# Side-chain edits in a minibinder against a Halobacterium HTH domain protein

The binder covered a surface of helices and adjoining loops on an HTH domain protein from Halobacterium, where nonpolar side chains lay among acidic ones and exposed backbone groups. All structures and binding effects described here were predicted by computation, and none is an experimental finding.

Target sequence: MNDTTDACTAPHDDCGIAGETLETVAFLARSEHRLGVLALLDGTARTRSDLEAHTDATRVTLSRVLNDLTERSLIEHDPSSNAYTLTQFGALVYRDFDRLLGTVAVGQALPSVINRLPVDWFDFDLQCLAGSEHVGTEQADPLAAARVVAGAVGAADSCRSLLGTFISLPMYTFGEAVRKGTAPSVTVIADAEVAATMTEDAALRERWEAIEAGTDRTTYYRIGERVPCSVDLIDGETVFLTVNRHQDAGFDVLRSTHPDVVAWAHATIESMQAGAVPLSQAARADD

Starting binder sequence: SNEEIIEEIEELIEILEDALEEFEEQEEYIEENGIEGPSEQFKNHKIQLERAIKYLKKRLEELQ

Co-folded model of the target and the binder:
């Protein structure tokens, strides 16, 4: 109604709330120093001197940042301790910003894989994969990804695997390691589709049966459900995730040592193994 | 040594070629008997065998 009020100086600002919300987000997004100060204060109080020691901002810039963040109620100053802390509002905003930045970082680091990751299956924040190494099936070296998995298994002391995407090469190279007496300890849990492939193909069946006969350190199991990707847990500390491309028999492998990814892999494999049956038992029942 | 690597590659190629031949015999049986088509992972196994054999033969030529 009245377009001349002090609260509404522009036509689109009459109710103001959406514009102010977007402006606050943009205010934080445009400055590494603003986000840097919030990060330094996450879970801790710091004096201006502490902040100066941990930032490359000038004293003038830091003073401006502190004043601007205080004016927006994202941080507060305690005169008795001469320290800054996050407000509850500032802590909530910063943690959501950090998660968003992490998601964007993973999408930029893994652009060919991000849309096929089974994110609802993970119990860890997606940003835990930002430091992952990626190798995929490529025209110039179609075995690169398979060799990464096979090499890691062959060099390990132990491996626990949950297979949702079947990769042919490791079974043959691992079978040769067993025949030569050099194989590590391996537990393999195949999902319903991988298990069907392994029991229905005569050459594959002969191969994994020979592996089990050739060593007491390798056991094949199956579960009755599908899993969205393969998980290889190497020496209890390195995780390989294998994601099917669903085209041209291609797949992508991610390698991670992130503690939350490793912990998730341990829990997931243990949970699935609780319901698993020996593959040899399942194969004979179907005969 | 290079000679040992070459022998390992040659042995693996033979194993994979035998596996591919058995797979193709099974495909022919399935087709001739009107059995429903294989799963995605079964078809992918064949493609992976073919790629591995081709790549290993290329690597063998480069070492010789």
């Amino acid at each position: 109604m009245n377009d001349t009020t002090d609260a509404c100086t522009a036509p689109h600002d009459d109710c103001g709330i959406a514009g102010e919300t977007l402006e606050t987000v943009a205010f934080l997004a445009r400055s590494e120093h603003r986000l840097g100060v919030l990060a330094l204060l996450d879970g801790t109080a710091r004096t201006r001197s502490d902040l100066e020691a941990h930032t490359d901002a000038t004293r003038v810039t830091l003073s401006r940042v502190l004043n601007d963040l205080t004016e927006r109620s994202l941080i507060e100053h305690d005169p008795s301790s001469n320290a800054y802390t996050l407000t509850q509002f500032g802590a909530l905003v910063y943690r959501d910003f950090d998660r968003l930045l992490g998601t964007v970082a993973v999408g930029q680091a893994l652009p060919s894989v991000i849309n096929r990751l089974p994110v609802d299956w993970f119990d860890f924040d997606l940003q835990c994969l930002a430091g992952s190494e990626h190798v995929g099936t490529e025209q110039a070296d179609p075995l690169a990804a398979a060799r990464v998995v096979a090499g890691a298994v062959g060099a390990a002391d132990s491996c626990r695997s949950l297979l949702g995407t079947f990769i042919s090469l490791p079974m043959y190279t691992f079978g040769e390691a067993v025949r030569k007496g050099t194989a590590p300890s391996v537990t393999v849990i195949a999902d319903a589709e991988v298990a069907a492939t392994m029991t229905e193909d005569a050459a594959l069946r002969e191969r994994w049966e020979a592996i089990e006969a050739g060593t007491d350190r390798t056991t094949y199991y199956r579960i009755g459900e599908r899993v969205p990707c393969s998980v290889d847990l190497i020496d209890g500390e390195t995780v390989f995730l294998t994601v099917n491309r669903h085209q041209d028999a291609g797949f992508d492998v991610l390698r991670s040592t992130h503690p939350d990814v490793v912990a998730w892999a341990h829990a997931t494999i243990e949970s699935m193994q609780a319901g698993a049956v020996p593959l040899s038992q399942a194969a004979r029942a179907d005969d | 040594s290079n000679e040992e690597i070459i022998e390992e590659i040659e042995e693996l190629i033979e194993i994979l070629e035998d596996a591919l031949e058995e797979f193709e015999e099974q495909e022919e049986y399935i087709e001739e008997n009107g059995i429903e088509g294989p799963s995605e992972q079964f078809k992918n196994h064949k493609i992976q065998l073919e790629r591995a054999i081709k790549y290993l033969k290329k690597r063998l030529e480069e070492l010789q």

The 64-residue binder had two helices joined by a loop. Its first helix lay against target Y172, and its second ran from target H246 and D201 past S168 to L143. Residues numbered above 64 belong to the target. Each mutant was made from, and compared with, the running best, initially the starting design.

## 1. Y55T

Making Y55T lowered predicted binding. The tyrosine, on the second helix, had rested against target D141, P142 and L143, and with threonine the binder could not be placed reliably. A short, branched side chain probably could not cover this patch as the ring had.

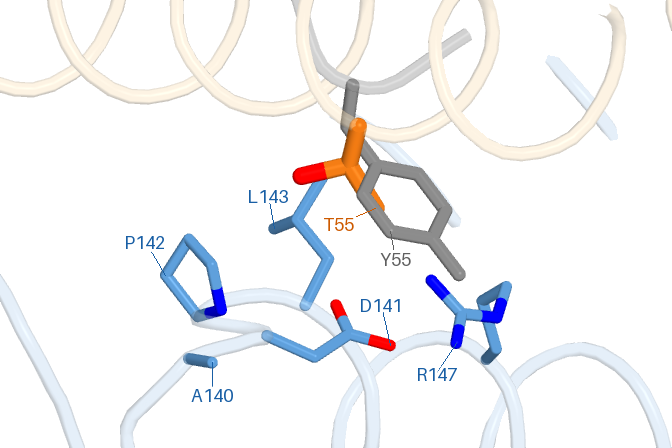
Y55T near target D141, P142 and L143, with the old side chain gray, the new one orange and target residues blue. Dashes in these pictures mark polar contacts in a single prediction; a bond that most other predictions lack is treated as absent in the text.

## 2. A19Y

On this prediction, A19Y made binding weaker. The alanine, on the first helix, had touched target Y172, and the mutant yielded no dependable model of the complex. The gap may have been too narrow for a ring.

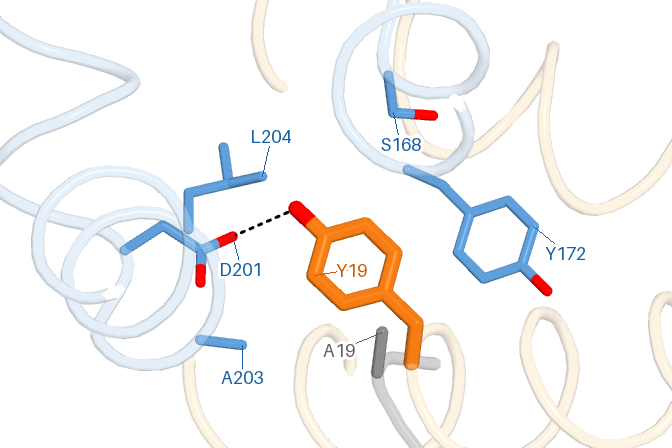
A19Y beside target Y172, D201 and A203.

## 3. S39N

Once S39N was in the sequence, predicted affinity was higher. The loop serine had only grazed target T197. Asparagine lay against E193 and hydrogen-bonded to its backbone and to T197, suggesting that the longer amide reached partners the hydroxyl could not. Binder E40 also gained a hydrogen bond to N244, while Q41 lost one to the G164 backbone. This mutant became the running best.

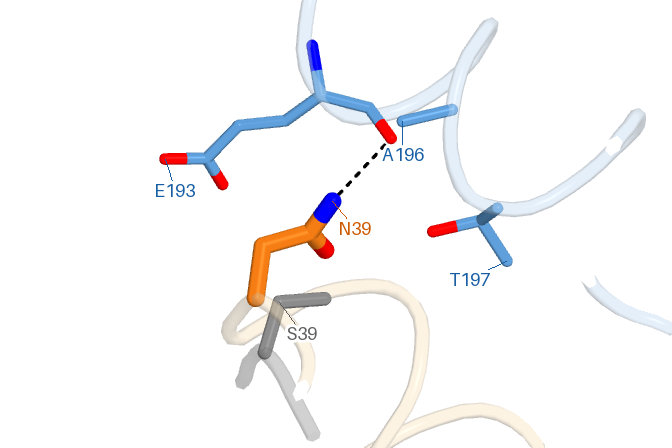
S39N with target E193, A196 and T197.

## 4. N44D

With N44D introduced, computed affinity fell sharply. Both side chains touched target A249 from the second helix, but nearby binder E40 lost its hydrogen bonds to N244 and H246. An added negative charge may have unsettled that glutamate.

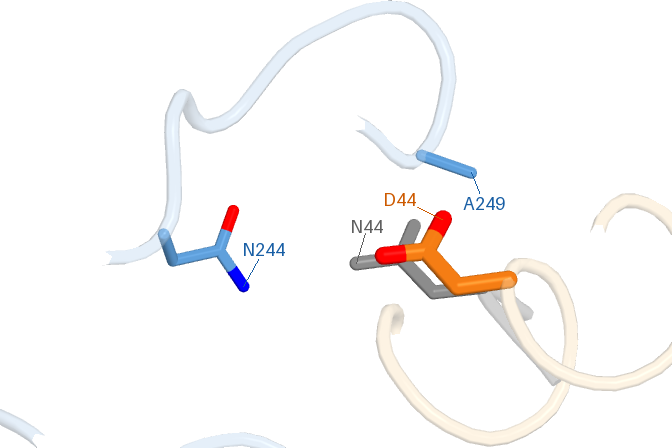
N44D with target N244 and A249.

## 5. A19L

The modelled interaction between the target and the A19L variant suffered greatly. Alanine had met target Y172, whereas leucine left the binder without a credible placement. Since aromatic and aliphatic replacements both fared poorly, lack of room seemed the likeliest cause.

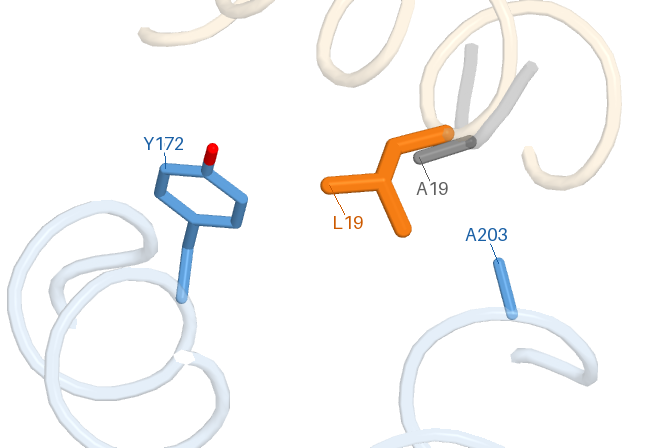
A19L beside target Y172 and A203.

## 6. L12F+L16M

The model indicated that L12F+L16M weakened the interface. On the first helix, L12 had brushed target L169 and Y172, while phenylalanine leaned on T173 and E176, more polar partners for a ring. Methionine kept the contact L16 had made with Y172. The two effects could not be separated.

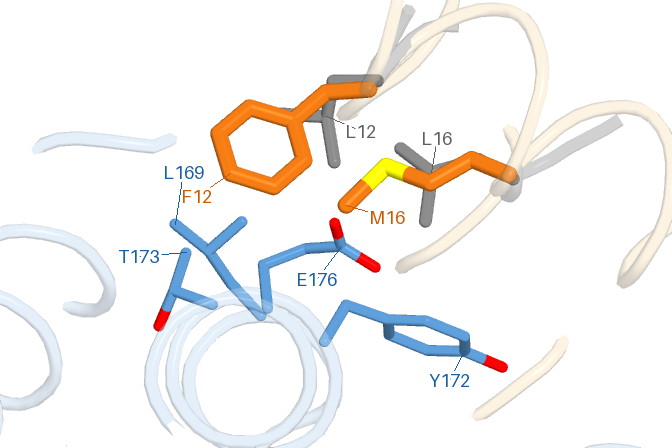
L12F+L16M with target L169, Y172, T173 and E176.

## 7. F23H+A52M

Making F23H+A52M raised predicted binding. On the second helix, A52 had reached only target L143, whereas methionine extended to L169 and Y172, plausibly filling a hydrophobic space. On the first, F23 had pressed against acidic D201, which the more polar histidine scarcely met. Neither edit was tested alone, and both passed into the running best.

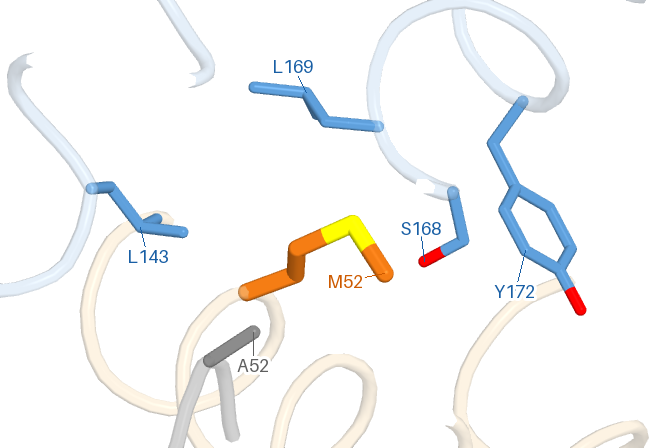
A52M among target L143, S168, L169 and Y172.

## 8. E22R

E22R was predicted to make binding stronger. The glutamate, on the first helix, had sat close to target E206. Arginine replaced that like-charge pairing with a salt bridge, the probable source of the gain, and kept contact with A203. Binder H23 also formed a hydrogen bond to D201, and Q26 settled against E200. The running best now carried S39N+F23H+A52M+E22R.

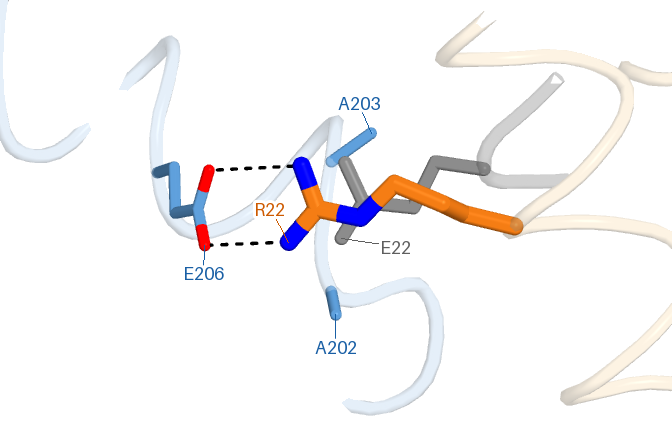
E22R with target A202, A203 and E206.

## 9. E8D+I30R

With E8D+I30R in the sequence, expected affinity was lower. On the first helix, E8 had lacked a lasting partner and I30 had skimmed target E200. Aspartate formed a salt bridge with K180, and arginine one with E200. However, binder H23 lost D201 and Q26 lost E200, so the new charge pairs may not have repaid what was displaced.

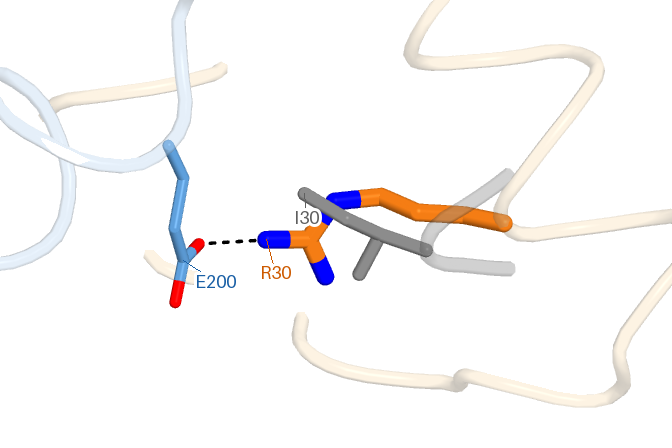
I30R beside target E200.

## 10. F42Y

After F42Y was introduced, modelled affinity fell. The phenylalanine, early in the second helix, had nestled against target T197, E200 and D201. Tyrosine kept the backbone hydrogen bond to T197 but lost E200, and binder H23 and Q26 parted from D201 and E200. The added hydroxyl may have crowded this corner.

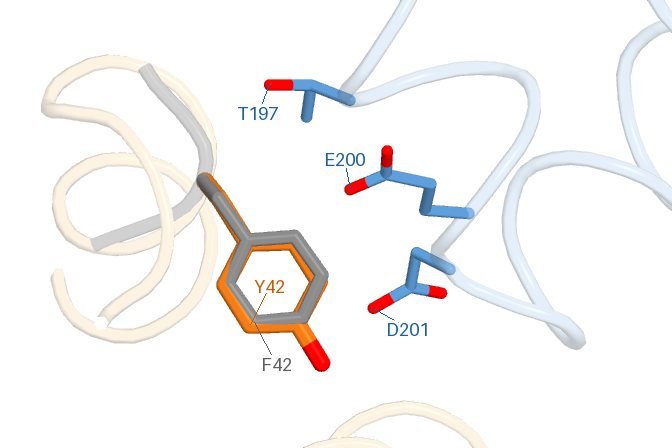
F42Y with target T197, E200 and D201.

## 11. E40L

The predicted interaction with the E40L variant suffered badly. Near the start of the second helix, the glutamate had hydrogen-bonded to target N244 and H246. Leucine could form neither bond and made no persistent contact. Those bonds apparently mattered more than relief from the like charge of target E193.

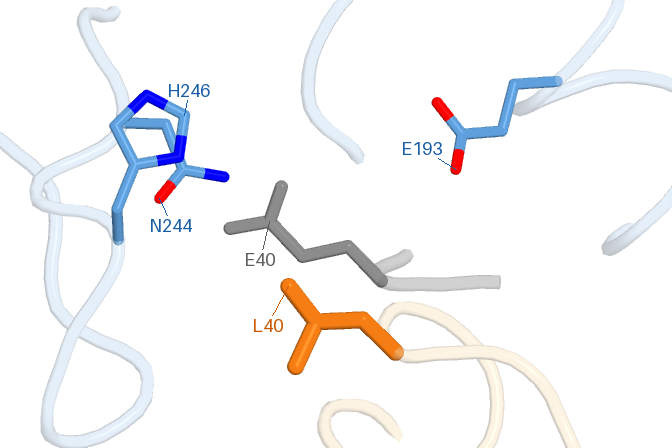
E40L near target E193, N244 and H246.

## 12. E8D

According to the model, E8D alone weakened the interface. Glutamate had held no stable contact, and aspartate only flicked target K180. The contacts offered little explanation, although aspartate generally favors helices less than glutamate does. The loss in mutant 9 therefore could not simply be assigned to I30R.

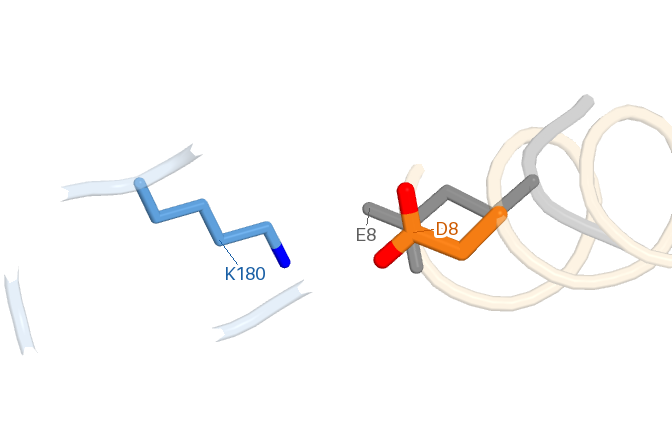
E8D near target K180.

## 13. R51Y

Making R51Y reduced predicted binding substantially. From the second helix, arginine had lain along target P142 and hydrogen-bonded to the backbone of D248 and A249. Tyrosine touched P142 and L143 but lost those bonds. Extra nonpolar contact seemed a poor substitute for a long donor able to reach loop carbonyls.

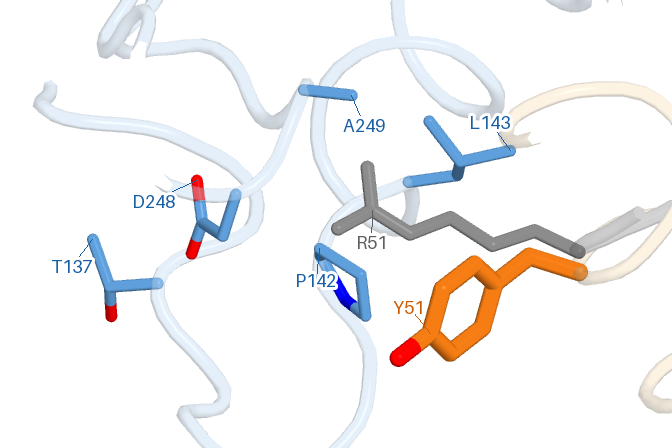
R51Y with target P142, L143, D248 and A249.

## 14. E40T+Q41L

On this prediction, E40T+Q41L made binding much weaker. Threonine lost the hydrogen bonds E40 had made to target N244 and H246. Leucine kept the contacts of Q41 with E193 and V194 and added T197, but gave up its hydrogen bond to the F166 backbone. The result echoed E40L, leaving the contribution of Q41L unresolved.

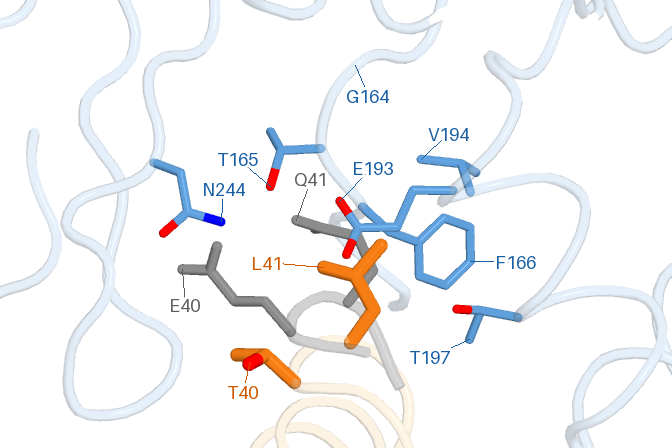
E40T+Q41L with target F166, E193, V194, T197 and N244.

## 15. E10K

Once E10K was in the sequence, predicted affinity was essentially unchanged. Neither side chain at this first-helix position engaged the target consistently, which probably explained why the charge reversal was tolerated. The edit was not retained.

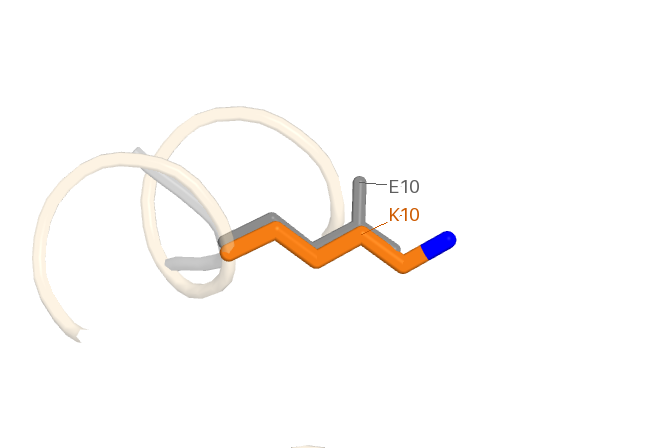
E10K, with no target residue close enough to be drawn.

## 16. L16F+I30R

With L16F+I30R introduced, computed affinity dropped steeply. Phenylalanine met target Y172, as leucine had, and arginine turned a marginal contact with E200 into a salt bridge. Binder H23 fitted less closely against D201, and F42 lost E200. The larger ring or the arginine may have disturbed the fit, but neither was tested alone.

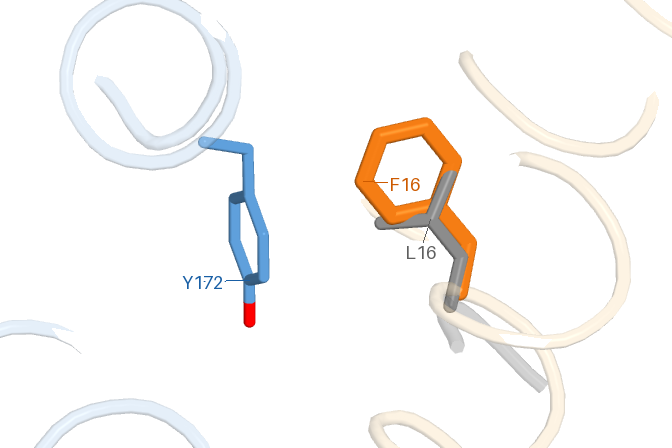
L16F beside target Y172.

## The resulting design

The overall best was mutant 8, carrying E22R+F23H+S39N+A52M. Its interface was modelled with confidence, and its predicted binding was far better than that of the starting design.

Final binder sequence: SNEEIIEEIEELIEILEDALERHEEQEEYIEENGIEGPNEQFKNHKIQLERMIKYLKKRLEELQ

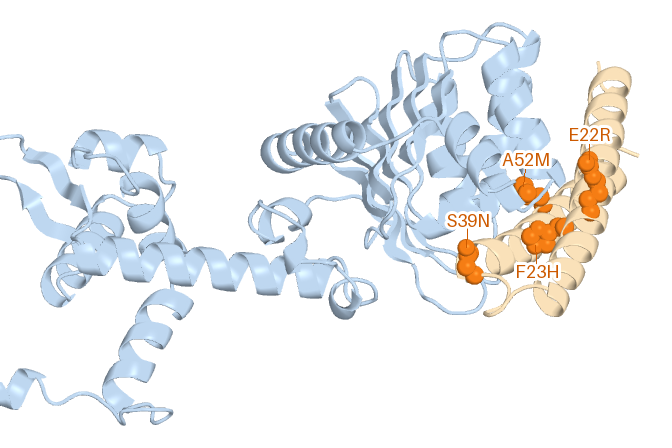
The final complex, with the target pale blue, the binder pale orange and side chains differing from the start as orange spheres.

## What the predictions favored

The predictions favored nonpolar cover over target L143, L169 and Y172, supplied by binder I15, L16, L49, M52 and Y55. They preferred small alanine at 19, tyrosine over threonine at 55, and phenylalanine over tyrosine at 42.

Around that core, they favored polar side chains with specific partners: asparagine at 39 for target T197 and the E193 backbone, glutamate at 40 for N244 and H246, arginine at 51 for the D248 and A249 backbone, and arginine at 22 for E206. Binder H23 hydrogen-bonded to D201, though it had been introduced only together with M52. Binder Q41, H45 and Q48 bonded to the target loop and helix start spanning F166 to S168, but were never varied individually.

The changes to avoid were added bulk at 19, aspartate at 8 or 44, and replacement of the hydrogen-bonding side chains at 40 and 51. Paired edits involving 12, 16 or 30 also scored no predicted benefit, and each lowered expected binding even where a new salt bridge formed.